How a nanobody's side chains meet a fibronectin type-III domain

The target is a fibronectin type-III domain-containing protein from Eurotatoria, a group of rotifers; the sequence here may be one domain of it. The binder is a nanobody, a single antibody domain that grips with three loops, CDR1, CDR2 and CDR3. Residues are numbered sequentially along each chain as shown.

Target sequence: MKILDTPEGPLGISEIKPDSCVLTWKPPKNDGGSPISNYIIEKFDTKKGDWQKVSSFCRVPFYEVTGLNEGSEYKFRVSAENIYGQSTPLECEKPIIAKHPFSMFN
Starting nanobody: QVQLVESGGGLVQAGGSLRLSCAASRSIFKEYLIGWYRQAPGKQRELVADIISQGSPYYADSVKGRFTIARDNAKNTAYLQMNSLKPEDTAVYYCNALSYIGKILRLWGQGTQVTVSS

Predicted starting complex, target first:
Amino acid sequence: MKILDTPEGPLGISEIKPDSCVLTWKPPKNDGGSPISNYIIEKFDTKKGDWQKVSSFCRVPFYEVTGLNEGSEYKFRVSAENIYGQSTPLECEKPIIAKHPFSMFN
Amino acid sequence: QVQLVESGGGLVQAGGSLRLSCAASRSIFKEYLIGWYRQAPGKQRELVADIISQGSPYYADSVKGRFTIARDNAKNTAYLQMNSLKPEDTAVYYCNALSYIGKILRLWGQGTQVTVSS
């Protein structure tokens, strides 16, 4: 039994808005002998302290996260999953703040 | 713009088989998640099956073991083989392509009617 590799980084975060953002990554280099079934997406509100599942069924190496709270700071991580289990997660390098992209002050 | 055209729908008796085709106007399949959705009257559109180049095919529980999704990149065509059809499989079936490399783009076909009689 071989362990599925972590998704390839970096975990990109783009199109940051007050209530959403887009995550992108690359598939793992090694699937451990069974094709990838899905990705698992989790978010972490840095003031609340717990990882929360955003999706446990993502079929592609990108995801639009919705339902973010404006002004809140988030981290994200992505794991790959196949029939043998779940990989260790790929985390973003630094948090983002859910806000309008053209904030000129502060 | 890429166009998706479904074919292969029709009327079939319960227990029968149909093979749906989704032809793309250009070579896109290795760069897209290709899926089949269906919508019965009065119901929401639901995912039936999808296929991606670096992963296992997906099947909804209601069709596992009966339906098979496949692709032929040389012909720019995806297929849904539907065996052991049941009346509850009656719906309009839509081909869908989702680009995940570069710009995110979702494309729908026009749909093909599948009717399964008792």
């Amino acid at each position: 039994m071989k362990i599925l590799d972590t998704p390839e980084g970096p975990l990109g975060i783009s199109e940051i808005k007050p209530d959403s953002c887009v995550l992108t990554w690359k598939p793992p280099k090694n699937d451990g002998g069974s094709p990838i079934s899905n990705y698992i997406i989790e978010k972490f509100d840095t003031k609340k302290g717990d990882w929360q599942k955003v999706s446990s069924f993502c079929r592609v190496p990108f995801y639009e996260v919705t339902g973010l709270n404006e002004g809140s700071e988030y981290k994200f991580r992505v794991s790959a999953e196949n029939i043998y289990g779940q990989s260790t997660p790929l985390e973003c390098e630094k948090p983002i703040i859910a806000k309008h992209p053209f904030s000129m002050f502060n | 713009q890429v166009q998706l055209v479904e074919s292969g729908g029709g009327l079939v008796q319960a227990g029968g088989s149909l093979r749906l085709s989704c032809a793309a106007s250009r070579s896109i399949f290795k760069e897209y998640l290709i899926g089949w959705y269906r919508q019965a009257p009065g119901k929401q559109r639901e995912l039936v099956a999808d296929i991606i180049s670096q992963g296992s095919p997906y099947y909804a529980d209601s069709v596992k073991g009966r339906f098979t999704i496949a692709r032929d990149n040389a012909k720019n065509t995806a297929y849904l083989q539907m065996n052991s059809l049941k009346p509850e499989d009656t719906a309009v079936y839509y081909c869908n392509a989702l680009s995940y490399i570069g710009k995110i783009l979702r494309l729908w076909g026009q749909g093909t009617q599948v009717t399964v009689s008792s």

The nanobody covers a patch of the target centred on R59, V60, P61 and F62, with I36 at one side. The patch is mixed: V60, P61 and F62 are greasy, R59 carries a positive charge, and the acidic E15 and E64 lie nearby. In the starting design, L33 of CDR1 packs against the target's R59 and V60. In CDR2, D50 forms a salt bridge with R59, I52 packs on V60, Y58 packs on R59, and the backbone of S56 hydrogen-bonds to I36 and R59. In CDR3, L98, Y100 and I104 all rest on F62, and Y100 also reaches V60 and P61. Everything here is computed: the structures are predictions, and binding is judged from how good each modelled interface looks, not from an experiment.

Each design below changes the parent, meaning the best design so far. What would you expect each mutation to do?

1. Is binding to the target preserved in the I101D variant? Preserved and improved, according to the prediction. Position 101 is in the binder's CDR3, and neither the original isoleucine nor the new aspartate makes a steady contact with the target. The one recorded change is a loss, as the binder's I52 no longer packs on the target's V60. The contacts therefore don't explain the gain. D101 is carried forward into the parent.

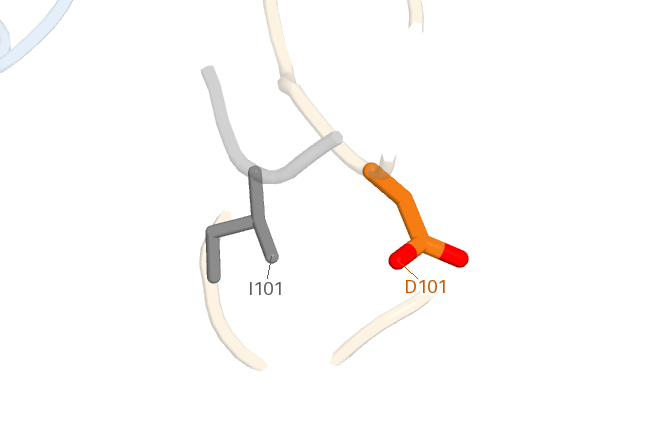
I101D in the binder's CDR3, with the old side chain in gray and the new one in orange; no target residue, which would be blue, is close enough to be drawn. Dashes in these pictures mark polar contacts in a single prediction; the text goes by what most predictions agree on, which may be fewer bonds.

2. Does L33Y/G55A/L98W/I104Y strengthen how the binder holds onto the target? No, predicted binding gets much weaker. In the parent, L33 packs on the target's R59 and V60, L98 on F62, and I104 on V22, F62 and E64, while G55 only brushes I36. With all four mutations, the model no longer places these residues reliably, so there are no new contacts to read. Three of the changes bring in large aromatic rings, which may crowd a surface that had suited smaller side chains, but the set can't be untangled. The parent stays as it was.

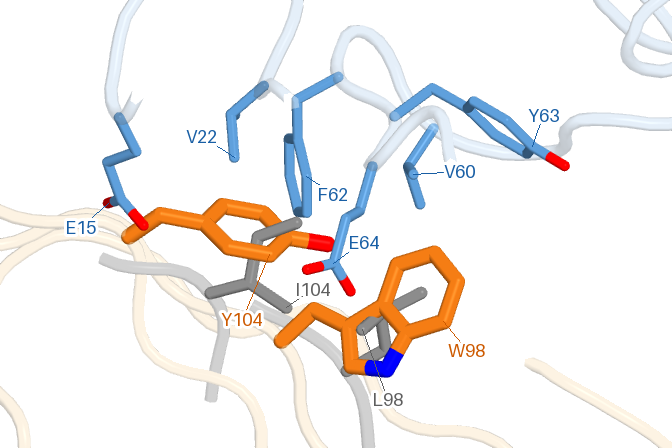
I104Y and L98W in the binder's CDR3, with the target's E15, V22, V60, F62, Y63 and E64.

3. Is the S99Y variant a weaker or stronger partner for the target? Stronger, it appears from the model. S99 sits in CDR3 and only grazes the target's F62, and Y99 touches it just as lightly. The visible difference is elsewhere: E31, in the binder's CDR1, now packs on the target's P27 and P61. That added contact may contribute to the gain, although how a change at 99 brings it about isn't clear. Y99 joins D101 in the parent.

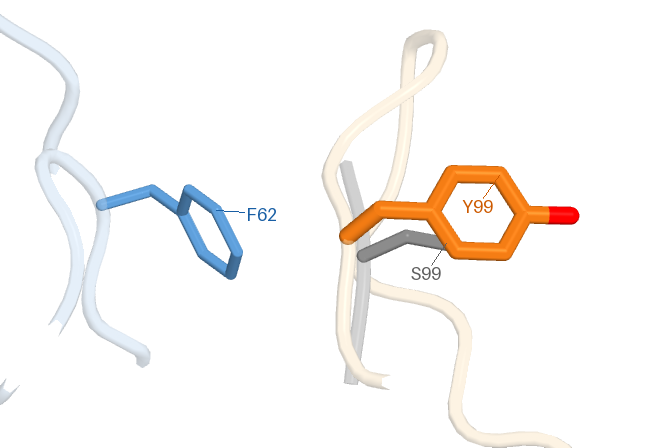
S99Y in the binder's CDR3, beside the target's F62.

4. At position 103 of CDR3, how does K103R look for binding? Unremarkable, with predicted binding about unchanged. Lysine and arginine both touch the target's E15 only lightly. Since both are positively charged, either should suit an acidic neighbor, which probably explains why the swap matters so little. E31 does lose its packing on the target's P27, without a clear cost. The mutation isn't carried forward, so the parent keeps K103.

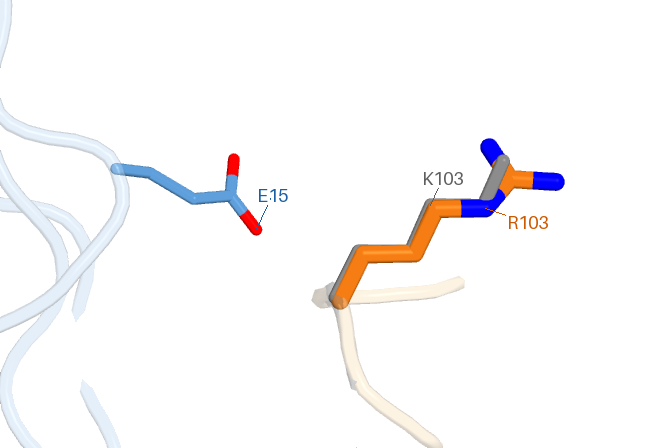
K103R in the binder's CDR3, beside the target's E15.

5. Is binding to the target preserved in the I52S/S53A/Y58F/K103R variant? Preserved and improved, the model suggests. In CDR2, I52 had packed on the target's V60, whereas S52 only brushes I36 and R59. Y58 had brushed R59, and F58 now packs on F57. Nearby, S56 trades its backbone-to-backbone hydrogen bond with I36 for side-chain hydrogen bonds to the I36 backbone and to R59. Position 53 has no steady contact either way, and R103 still grazes E15. The new S56 bonds and the ring-on-ring contact at F57 may both help. K103R did little when tried alone, but the other three can't be separated. All four mutations enter the parent.

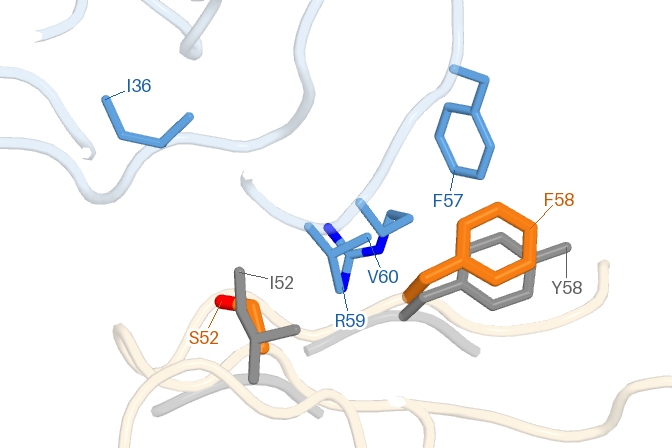
I52S and Y58F in the binder's CDR2, with the target's I36, F57, R59 and V60.

6. Does L33M/I51V/S56T/G102M strengthen how the binder holds onto the target? No, predicted binding gets weaker. Much of the interface survives: M33 still packs on the target's R59 and V60, V51 still grazes R59, and M102 still grazes E15. T56 keeps its side-chain bond to the I36 backbone and its backbone bond to R59, but loses the side-chain bond to R59. F58 also stops packing on F57. Those two losses fit the decline, though no single mutation can be blamed. The parent stands.

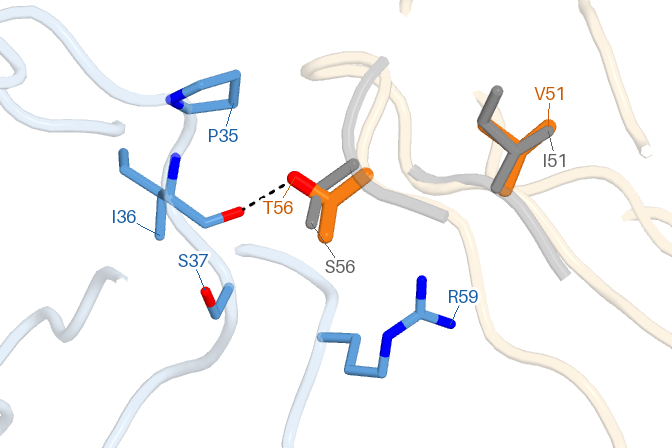
S56T and I51V in the binder's CDR2, with the target's P35, I36, S37 and R59.

7. Is the D50N/S56T/Y99L/R103T variant a weaker or stronger partner for the target? Weaker, it appears, and by a large margin in the prediction. In the parent, D50 holds the target's R59 through a salt bridge, S56 hydrogen-bonds to I36 and R59, Y99 grazes F62 and R103 grazes E15. None of the four replacements is placed with confidence. Asparagine has no charge to pair with R59, so losing the salt bridge may be part of the damage, but three other changes came with it. The parent is kept.

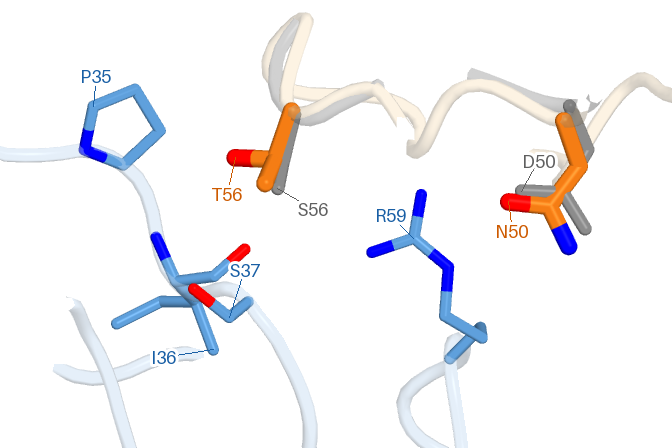
S56T and D50N in the binder's CDR2, with the variant laid onto the parent's pose, and the target's P35, I36, S37 and R59.

8. With a single change in CDR3, how does I104E look for binding? Poor; predicted binding deteriorates sharply. I104 packs on the target's V22, F62, Y63 and E64. E104 keeps only F62, and its negative charge sits close to that of the target's E64. Repulsion between the two, along with a charged group in a largely greasy spot, is a likely reason. E31 also loses its packing on the target's P27 and P61. The parent keeps I104.

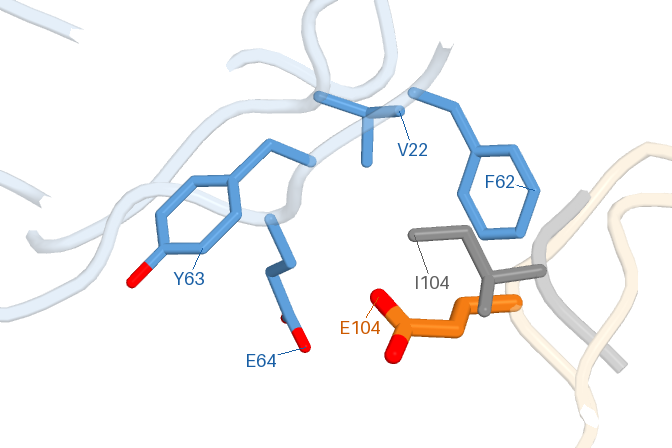
I104E in the binder's CDR3, with the target's V22, F62, Y63 and E64.

9. Is binding to the target preserved in the S52I/F58I/Y100I/R103G variant? No, it's greatly reduced in the prediction. I52 and I58 both pack on the target's R59, but F58's contact with F57 is gone. I100 still packs on F62 but no longer on T24, and G103 doesn't reach E15. Elsewhere, E31 lets go of P27 and P61, and S56 loses its side-chain bond to the I36 backbone. Isoleucine can't offer the aromatic rings of F58 and Y100, which may matter here, though the four changes are tangled together. The parent is unchanged.

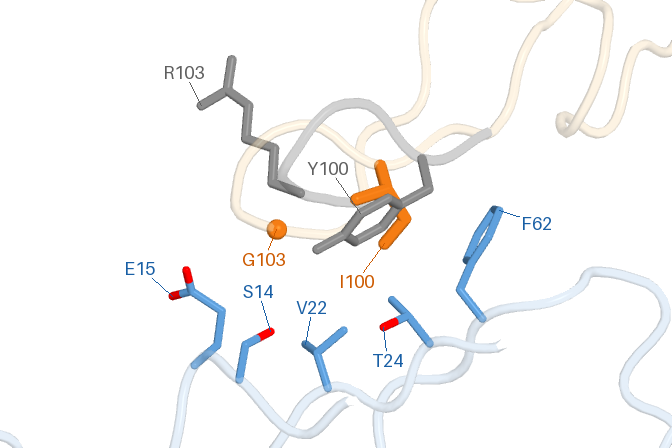
Y100I and R103G in the binder's CDR3, with the target's S14, E15, V22, T24 and F62.

10. Does I104L strengthen how the binder holds onto the target? No, predicted binding gets far weaker. Leucine is as greasy as isoleucine and has the same number of atoms, yet L104 packs only on the target's F62, giving up V22, Y63 and E64. Y100 gains a hydrogen bond to S14, while E31 loses P27 and L98 loses V60. Because greasiness barely changes, the shape of the side chain is the likelier culprit. The parent again keeps I104.

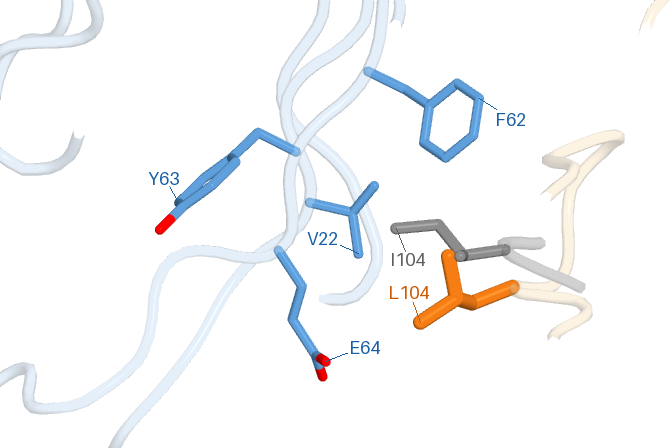
I104L in the binder's CDR3, with the target's V22, F62, Y63 and E64.

11. Is the E31Y/D50Y/S52V/S56L variant a weaker or stronger partner for the target? Much weaker, it appears from the model. The parent's E31 packs on the target's P27 and P61, D50 holds R59 by a salt bridge, S52 brushes I36 and R59, and S56 hydrogen-bonds to both of those residues. No replacement is placed reliably. Tyrosine at 50 is uncharged and leucine at 56 has no polar group in its side chain, so both may forfeit bonds, but the shares can't be divided. The parent stays.

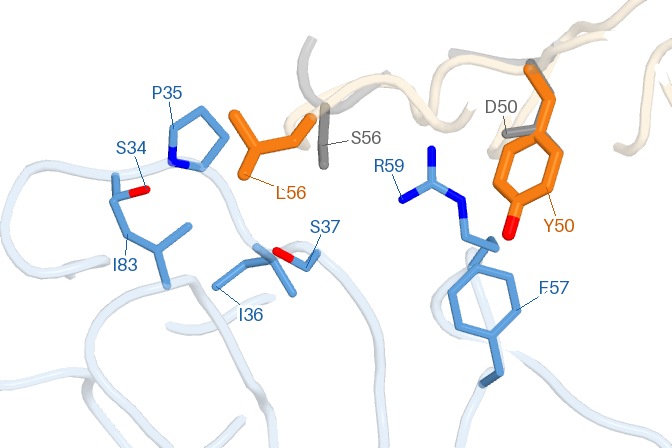
S56L and D50Y in the binder's CDR2, with the variant laid onto the parent's pose, and the target's S34, P35, I36, S37, F57, R59 and I83.

12. Taken alone in CDR1, how does E31Y look for binding? Poor; predicted binding deteriorates, plainly though not drastically. E31 packs on the target's P27 and P61, and Y31 leaves both, brushing only F62. Tyrosine often packs well on proline, so the loss is instructive: the bulkier side chain probably doesn't fit where glutamate did. The parent retains E31.

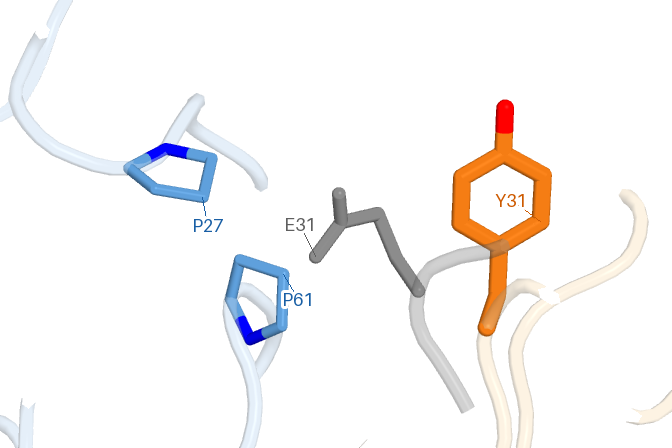
E31Y in the binder's CDR1, with the target's P27 and P61.

13. Is binding to the target preserved in the L33Y variant? No, it's greatly reduced, by prediction. This is a case where the contacts at the mutated position hardly move, since Y33 packs on the target's R59 and V60 just as L33 does. What goes missing is the side-chain hydrogen bond from S56 to R59. The larger, more polar tyrosine may disturb its surroundings, but the contacts alone don't account for so large a drop. The parent keeps L33.

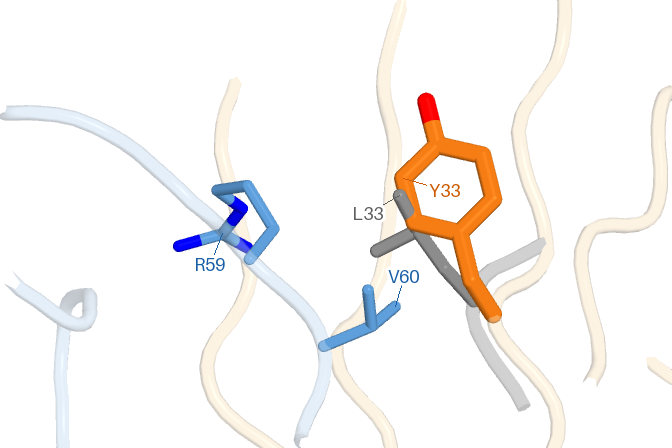
L33Y in the binder's CDR1, with the target's R59 and V60.

14. Does S52Y/S56D/F58V/Y100N strengthen how the binder holds onto the target? No, predicted binding gets far weaker. In the parent, S52 brushes the target's I36 and R59, S56 hydrogen-bonds to the same two, F58 packs on F57, and Y100 packs on T24 and F62. The model gives none of the new residues a dependable position. Two aromatic rings that had packed on the target are gone, which may have hurt, but no one change can be singled out. The parent remains.

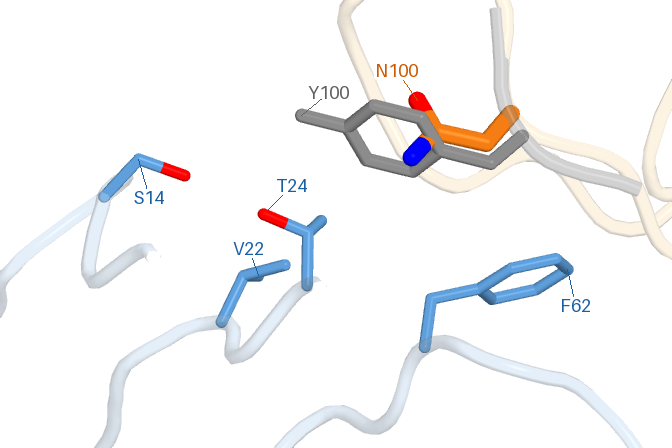
Y100N in the binder's CDR3, with the target's S14, V22, T24 and F62.

15. Is the G102H variant a weaker or stronger partner for the target? Apparently neither, in the model's view. G102 lies in CDR3 and only grazes the target's E15, and H102 does the same. Even a much larger side chain changes little here, probably because the position lies at the margin of the contact. The mutation isn't carried forward.

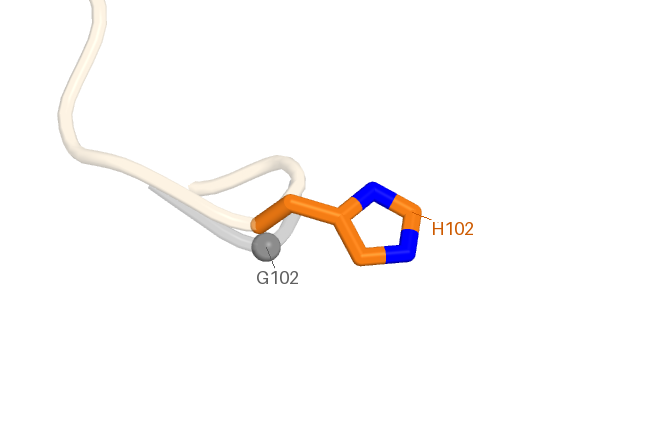
G102H in the binder's CDR3; no target residue is close enough to be drawn.

16. Back at position 99, how does Y99F look for binding? Unremarkable, with predicted binding about unchanged. Phenylalanine touches the target's F62 as lightly as tyrosine does. L98 loses its packing on V60, apparently at little cost. The two side chains differ only by a hydroxyl group, so that group is probably not important here. The parent keeps Y99.

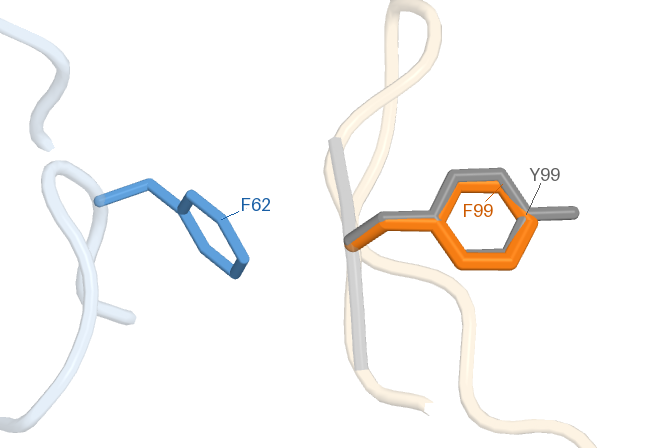
Y99F in the binder's CDR3, beside the target's F62.

17. Is binding to the target preserved in the L33V/I51K/S52I/I104R variant? No, it's greatly reduced in the prediction. L33 had packed on the target's R59 and V60, and I104 on V22, F62, Y63 and E64, while I51 and S52 made only light contacts. None of the replacements settles into a reliable position. R104 could in principle attract E64, but a charged side chain probably sits badly among the greasy neighbors. The other three changes may share the blame. The parent is untouched.

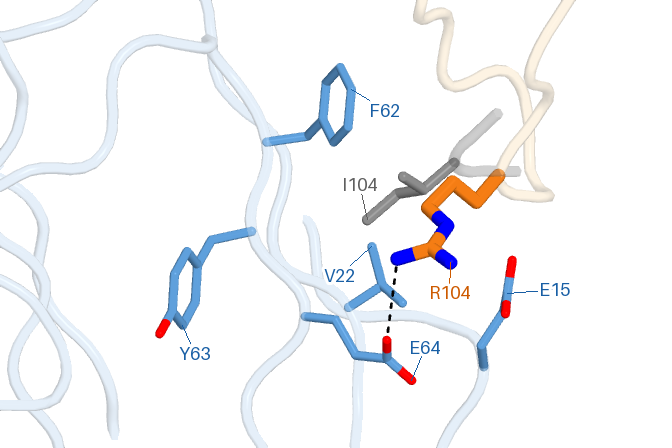
I104R in the binder's CDR3, with the target's E15, V22, F62, Y63 and E64.

18. Does S52A/F58Y/Y100I/R103Y strengthen how the binder holds onto the target? No, predicted binding gets far weaker. Y103 does gain packing on the target's E15, and S56 regains a backbone-to-backbone bond with I36. Against that, Y58 brushes R59 instead of packing on F57, I100 keeps F62 but loses T24, S56 loses its side-chain bond to R59, and L98 loses V60. The lost contacts may outweigh the new ones, though which mutation matters most is unclear. The parent isn't replaced.

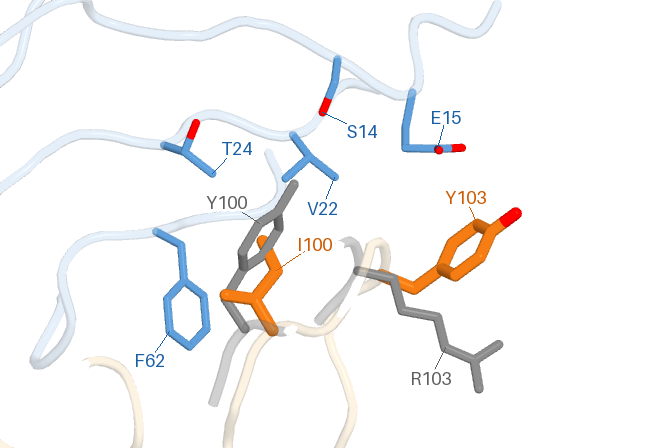
Y100I and R103Y in the binder's CDR3, with the target's S14, E15, V22, T24 and F62.

The overall best is therefore the parent set by the fifth design, which carries I52S/S53A/Y58F/S99Y/I101D/K103R relative to the start. Its predicted binding is far better than the starting design's, and its modelled interface is held with moderate confidence.

Best design: QVQLVESGGGLVQAGGSLRLSCAASRSIFKEYLIGWYRQAPGKQRELVADISAQGSPFYADSVKGRFTIARDNAKNTAYLQMNSLKPEDTAVYYCNALYYDGRILRLWGQGTQVTVSS

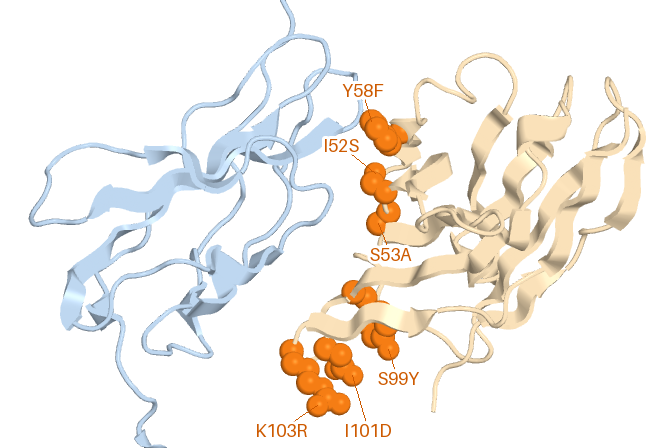
The whole complex of the best design, with the target in pale blue, the binder in pale orange, and the side chains that differ from the start as orange spheres.

What does this target want from a binder? The predictions favor a greasy CDR3 contact around the target's F62, above all isoleucine at 104. Leucine and glutamate there each cost a great deal when tried alone, so both shape and lack of charge seem to count. Leucine at 33, against R59 and V60, is also favored, and tyrosine there is best avoided. Glutamate at 31, against P27 and P61, is predicted to do better than tyrosine.

Other lessons are less certain because the mutations came in groups. The target's R59 seems to want a negative partner, supplied by D50, and S56 offers hydrogen bonds to R59 and I36. Every group that altered either residue lost ground. The same holds for groups that replaced the aromatic Y100 or, once it was in place, F58. Small, polar S52 belongs to the best design, and bulkier side chains there appeared only in groups that failed.

Some positions look forgiving. An aromatic residue at 99 is favored over serine, with or without the hydroxyl. Lysine or arginine serves equally well at 103, near E15, and 102 tolerates histidine. Aspartate at 101 helps for reasons the contacts don't show. Overall, the predictions favor keeping the greasy core and the charge pairing with R59, and exploring the edges one mutation at a time.